# Swapping side chains on a minibinder for a YdhG-like protein

The surface in question belongs to a bacterial YdhG-like domain-containing protein. It spans several strands, the loops around them and a little helix, and it mixes tyrosines and methionines with polar and charged side chains. A 66-residue minibinder covers it, mainly with its opening loop and its first and fourth helices.

Target sequence: MQYDANSPEAYMEMIPEDRKAAMSRLRDTFLQHLPKGFEEGMSYGMIGYVVPHSIYPDGYHCNPKQALPFISIASQKNFIALYHMGIYADPALLNWFQTEYAIRVPVKLDMGKSCIRFKKTEHIPFDLLAELAGKMRVEDWIQLYEKNYKR

Starting binder: DEEIFDLYDIYNQMMPIMQLRGIDPESLSKDVDIDEVLEKIKKLAKSPDELEKIIDEFLDEILKNR

Predicted complex (target, then binder):
């Protein structure tokens, strides 16, 4: 894979120069605003924010060696992708994010089945993403995950 | 550049869809040649939404045959 990096720092060195500022700011946003307990690392070739095994020993039920995933970010060819696993199982959170995005961002939200896409880095709503990061504590994510994703 | 996705893009979008559907990535590699699948998807997808649809259809096909 093109970005087979062993750390977020190595990942940042590999991505295109014009993506570095936006990706760095996304990292800072999540590192500053995610509730205590989430940890940054690499997950499937992306920068990921996970619940470590020290907090949730079961890990990800599909692959227990992997810590429970929550958020991932990636520099893709045509956009920066943001994957938030919790928003797809929480209708109130989804509605809040969509409503606030439409108010704050001058372009239409580009959101698929699994990802939020940012084609132009100047339109990334870092303040809104900071608020999104703070919406779900580790304990809240574990409960939602076990209810909706874990069998 | 007629194809708008790199193999990295396709792989990165496939993983979260598998996570949301509860599909084990290692199980995928046992059933199919991942590189052949990724190249086929790369040629078919013309937008991000279409890519997600094609990925879902591919995963449906694999799970149907289990």

All structures and outcomes here are computational predictions, judged at the interface, and none is a measurement. Each mutant is compared with the parent, meaning the best design so far.

## The binder's loops and contact helices

What happens with I4F and D24F, both in binder loops? Predicted affinity falls. In the parent, I4 hydrogen-bonds through its backbone to target N78, and D24 only grazes target C62. The mutant has no reliable docked position, so neither phenylalanine can be singled out.

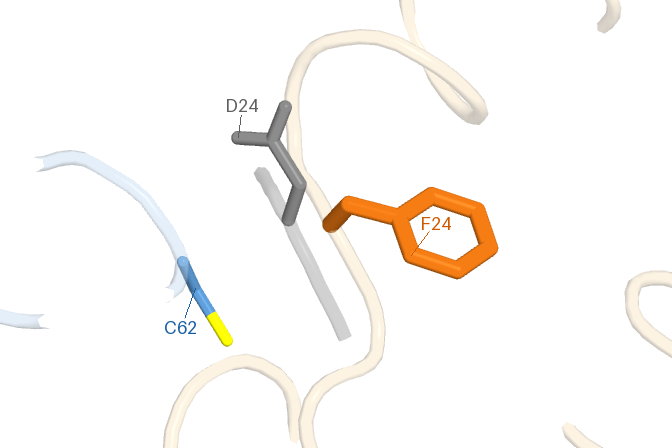
D24F near target C62, overlaid on the parent's pose, with the old side chain gray, the new one orange and target residues blue. These views use one predicted model apiece and draw its polar contacts as dashes; a bond that most other predictions lack is treated as absent in the text.

How about L20M in helix 1 with E52F in helix 4? The mutant is a poorer predicted binder. L20 nestles against target M85, Y88, S114 and Y149, while E52 hydrogen-bonds to the target's K113 and S114 and forms a salt bridge with its R117. Phenylalanine cannot make that bridge, which may be why no convincing complex emerges.

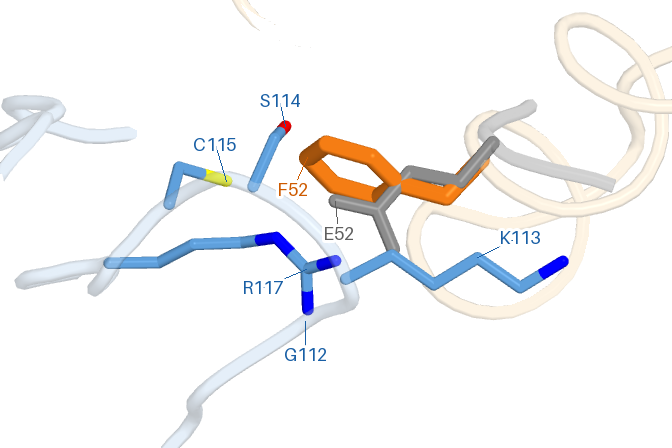
E52F overlaid on the parent's pose, with target G112, K113, S114, C115 and R117.

What do F5L and Q19M do together? Predicted affinity decreases. The parent rests F5 on target F79 and Q19 on target Y60. Leucine gives up an aromatic ring and methionine a polar tip, but the mutant's placement is too uncertain to say which matters.

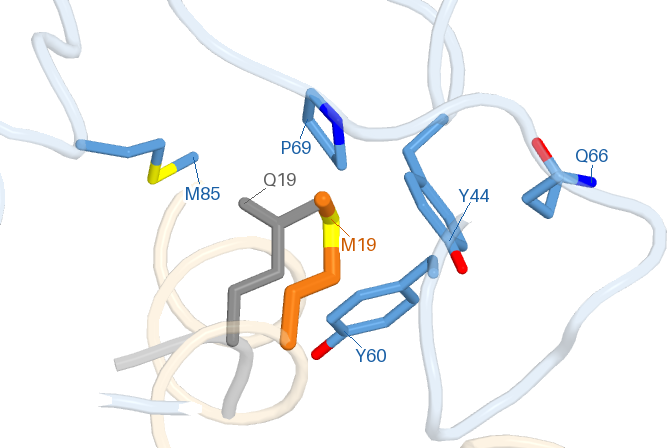
Q19M with target Y44, Y60, Q66, P69 and M85.

And I17K with E52R? This pair is inferior by the score, with no dependable pose. I17 only brushes target S114. Arginine at 52, however, would put a positive charge beside target K113 and R117, so repulsion is a plausible cause.

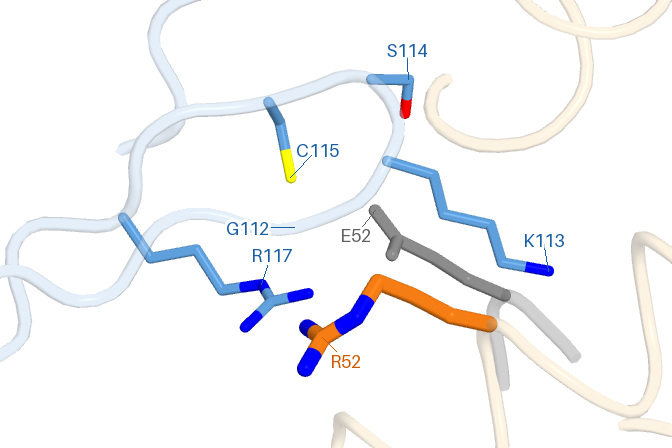
E52R overlaid on the parent's pose, with target G112, K113, S114, C115 and R117.

Does D1N with Q19K change the picture? Predicted affinity falls again, and the docking is uncertain. D1 has no lasting contact, whereas Q19 lies against target Y60. A lysine may be unwelcome there, though the swaps are not tested separately.

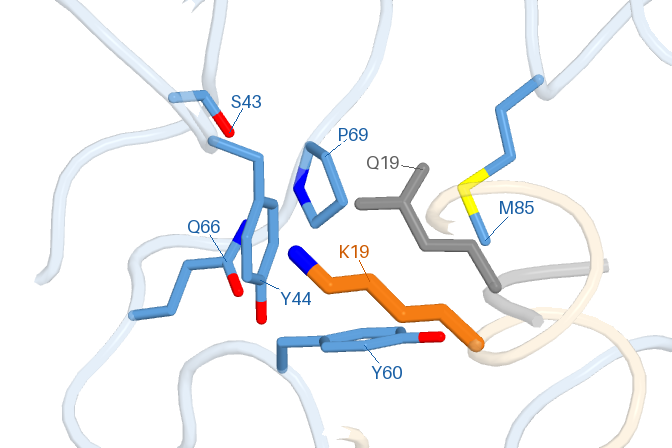
Q19K overlaid on the parent's pose, with target S43, Y44, Y60, Q66, P69 and M85.

## The start of helix 1

What comes of Y8Q and N12Q? Predicted affinity rises, and this mutant becomes the parent. Y8 lay across the target's Q2, Y3 and Y11; the slimmer Q8 keeps to Y3 and hydrogen-bonds to its backbone. Q12 still touches target M46, but trades a backbone hydrogen bond with target Y83 for bonds to target Q76 and the G45 backbone. Glutamine's extra reach may help at 12, although the credit belongs to the pair.

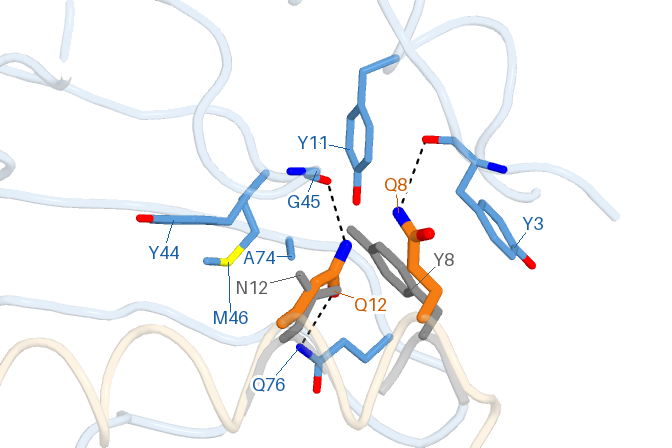
N12Q and Y8Q with target Y3, Y11, Y44, G45, M46, A74 and Q76.

## Helix 4 and the length of helix 1

What does E52Q do alone? It makes a far poorer predicted binder, with no trustworthy pose. Glutamine has nearly glutamate's shape and can still hydrogen-bond, but it cannot form the salt bridge to target R117. The negative charge therefore looks essential, which also fits the phenylalanine and arginine results.

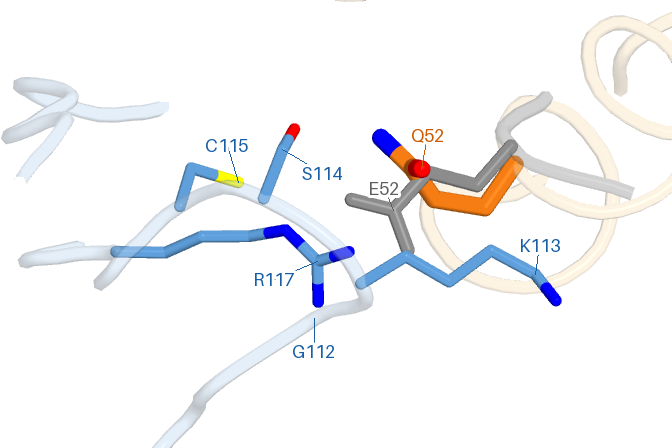
E52Q overlaid on the parent's pose, with target G112, K113, S114, C115 and R117.

How do Q19S and D49Q fare? Predicted affinity decreases. S19 keeps target Y60 and gains a hydrogen bond to target Y44, but no longer reaches P69. Q49 drifts out of contact, giving up D49's salt bridge to target R117. That loss may outweigh any relief from removing a negative charge near target D110.

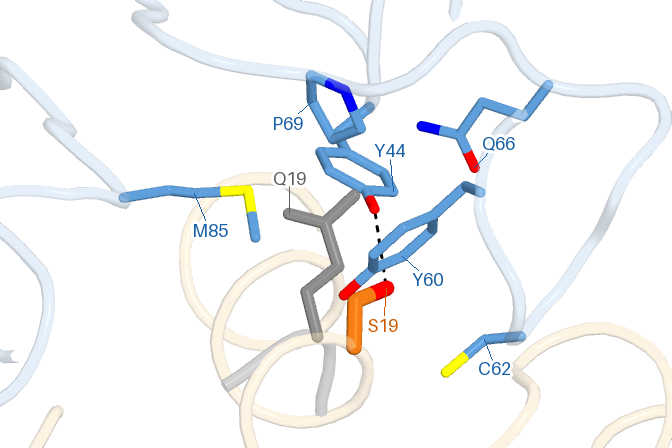
Q19S with target Y44, Y60, C62, Q66, P69 and M85.

What if Q8Y restores the tyrosine, alongside Q19T? Predicted affinity is about level, so the parent stays. Y8 touches target Y3 and G45 and hydrogen-bonds to both backbones. T19 exchanges target P69 for Y44 and M85. The added contacts bring no net gain.

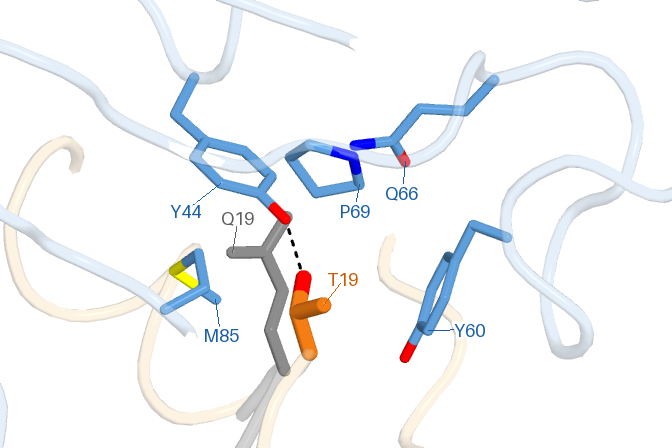
Q19T with target Y44, Y60, Q66, P69 and M85.

And Q8S by itself? It is a comparable predicted binder, and Q8 is retained. Serine loses the hydrogen bond to target Y3 and leans on target Q2 instead. Position 8 seems tolerant, hinting that N12Q mattered more in the earlier pair.

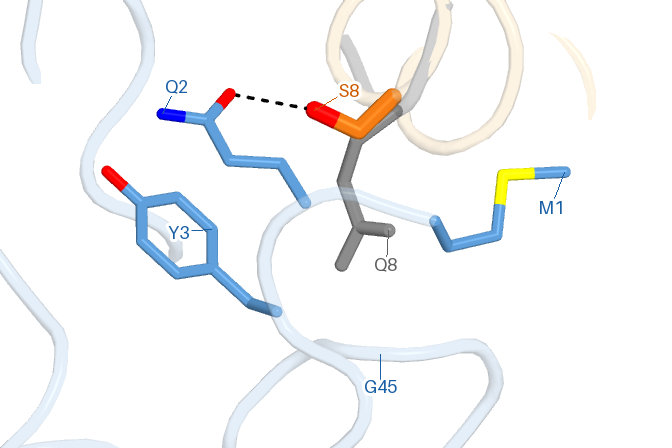
Q8S with target M1, Q2, Y3 and G45.

What about E26Y in helix 2 with P48Q in helix 4? The mutant is inferior by the score. Position 26 hardly meets the target either way, and Q48 sits on target F79 and R117 just as proline does. Binder E52 slips off target G112, but the contacts offer no clear explanation.

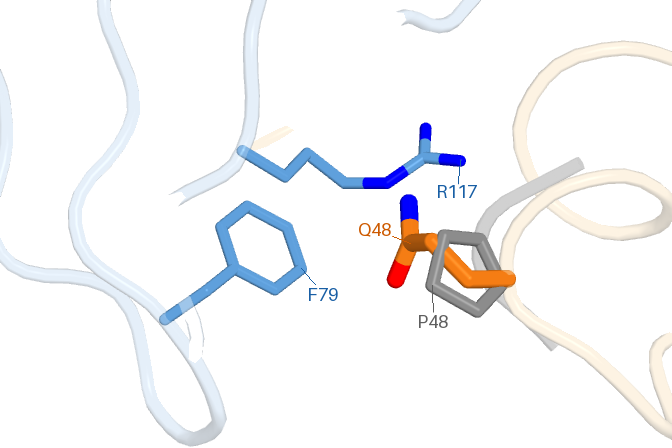
P48Q with target F79 and R117.

## Helix 1 and the target's tyrosines

Where do D9E and Q19F lead? Predicted affinity increases, and both swaps carry forward. E9 repeats the aspartate's contacts with target Q76 and the K77 backbone. F19 extends beyond the glutamine's partners, target Y60 and P69, to L68, M85, W141, Y145 and Y149. A ring suits such a greasy, aromatic pocket, making F19 the likelier contributor, though it is not tested alone.

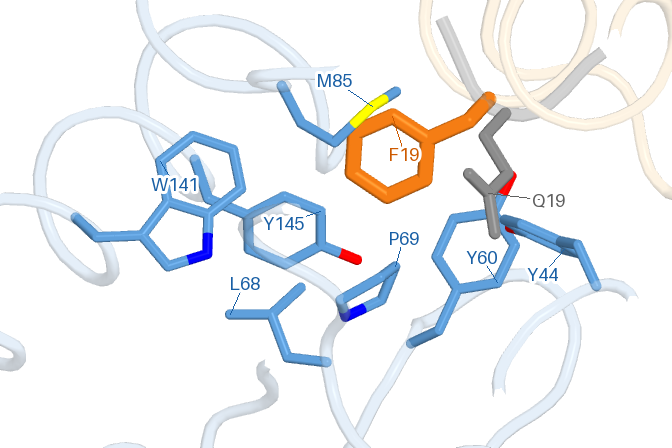
Q19F with target Y44, Y60, L68, P69, M85, W141 and Y145.

What does P16M do, roughly a turn away? The result is a far better predicted binder and the new parent. Methionine keeps proline's contacts with target Y44, Y83 and M85 and adds M46. Its long, flexible side chain probably fills this hydrophobic patch more fully. It also restores the backbone NH that proline lacks, which may steady the helix.

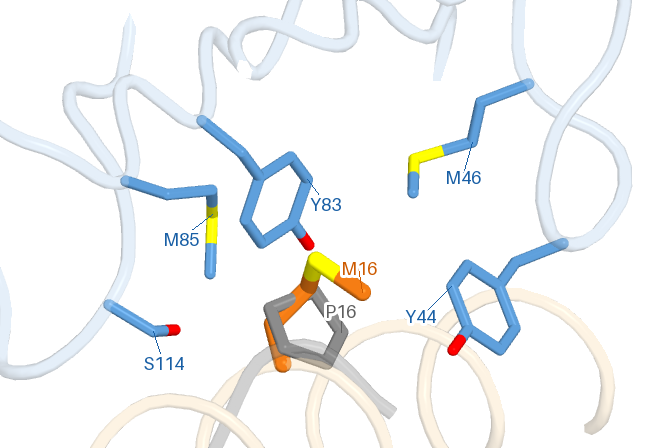
P16M with target Y44, M46, Y83, M85 and S114.

How do E3R and F19Y compare? Predicted affinity barely moves, and neither is kept. Position 3 bonds to target K77 through its own backbone, which either residue can do. Y19 occupies much the same pocket as F19, losing target L68 and hydrogen-bonding to the P69 backbone. The hydroxyl appears tolerated without an evident benefit.

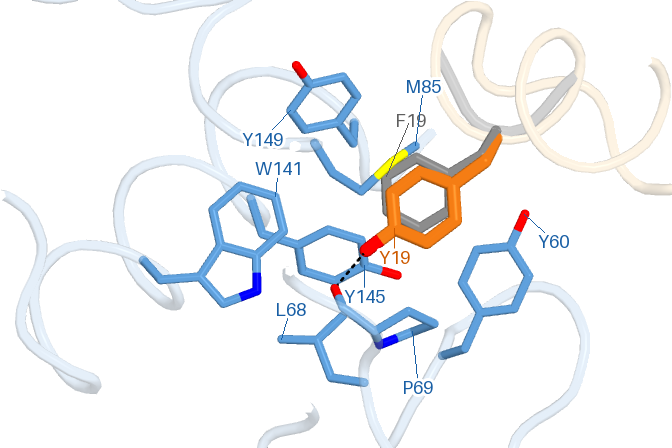
F19Y with target Y60, L68, P69, M85, W141, Y145 and Y149.

What about Q13D? It is superior by the score and joins the parent. Q13 only skims target Q76, F79, Y83, S114 and C115, while D13 makes a definite hydrogen bond to Y83. A short carboxylate is a good acceptor for a tyrosine hydroxyl, which may explain the gain even as binder Q12 loses its bond to target G45.

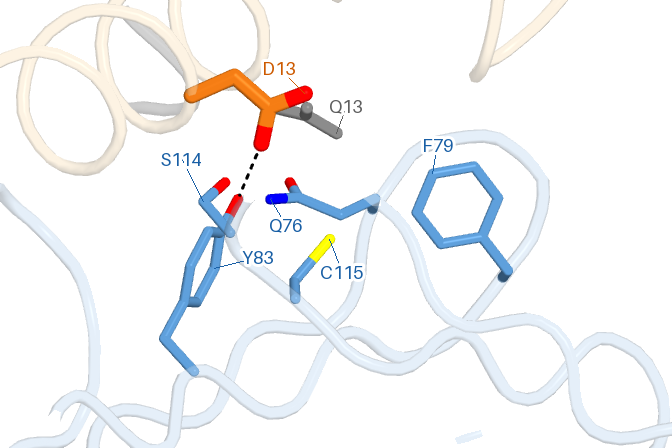
Q13D with target Q76, F79, Y83, S114 and C115.

## The rim and beyond

What follows from S29K in helix 2 and L63K in helix 4? Predicted affinity is essentially unchanged, as neither position holds a contact with the target before or after. The parent stands.

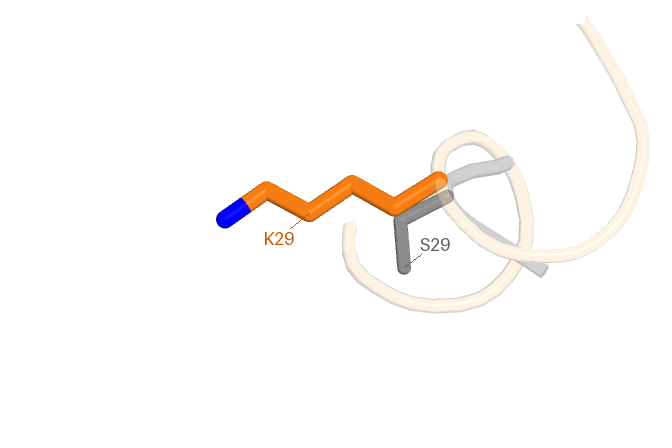
S29K, with no target residue near enough to be drawn.

How about G22N and I23V, in the loop after helix 1? The mutant is on a par by the score and is set aside. Where glycine just grazes target Y149, N22 hydrogen-bonds to its backbone and to target H61. V23, like isoleucine, makes only glancing contact.

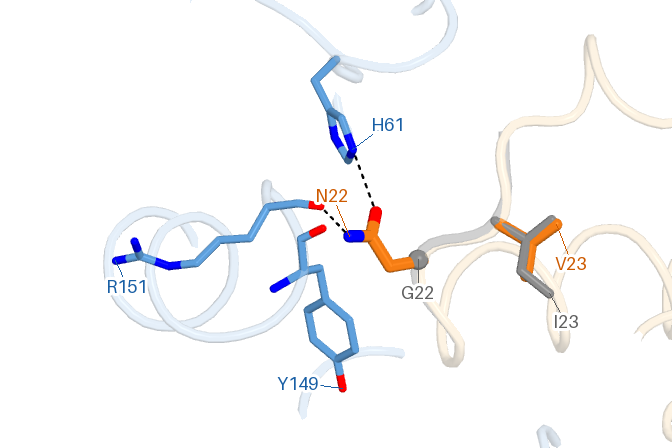
G22N and I23V with target H61, Y149 and R151.

And G22N paired with the loop swap S47T? Predicted affinity again holds steady, so the parent remains. N22 makes the same bonds, and position 47 stays clear of the target. Hydrogen bonds at the rim may do little more than replace bonds to water.

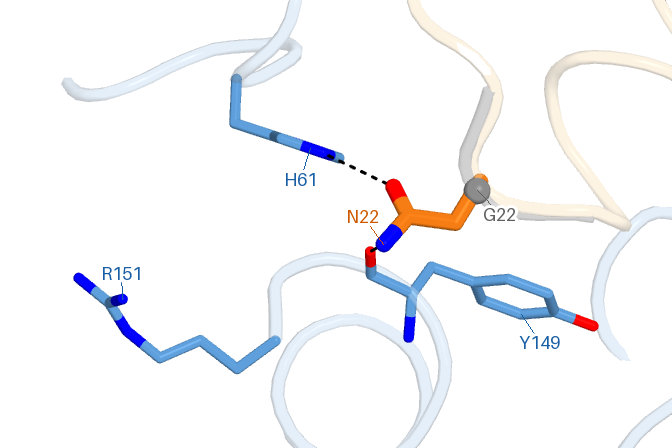
G22N with target H61, Y149 and R151.

## What this target wants

The best design carries Y8Q, D9E, N12Q, Q13D, P16M and Q19F. It is a far better predicted binder than the start, with a confidently modelled interface.

Final binder: DEEIFDLQEIYQDMMMIMFLRGIDPESLSKDVDIDEVLEKIKKLAKSPDELEKIIDEFLDEILKNR

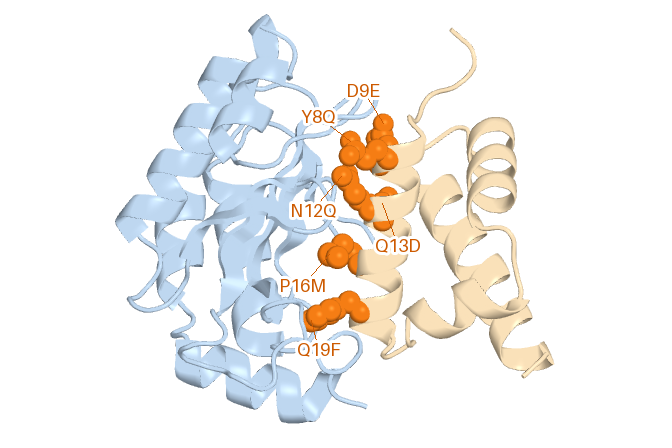
The final complex, with the target pale blue, the binder pale orange and side chains that differ from the start as orange spheres.

The predictions favor a hydrophobic face on binder helix 1: methionine at 16 against target Y44, M46, Y83 and M85, an aromatic ring at 19 reaching target Y60, W141, Y145 and Y149, and the original L20 alongside. Next to it they favor polar partners, with Q12 bonding to target Q76 and D13 to target Y83.

On helix 4 they favor negative charge facing target K113 and R117. E52 has the clearest support, while D49 and D56 also form salt bridges. Avoid neutralizing or reversing the charge at 52, and be wary of disturbing F5 and P48, which rest on target F79. Binder position 8 appears permissive, and extra hydrogen bonds from position 22 bring no predicted gain.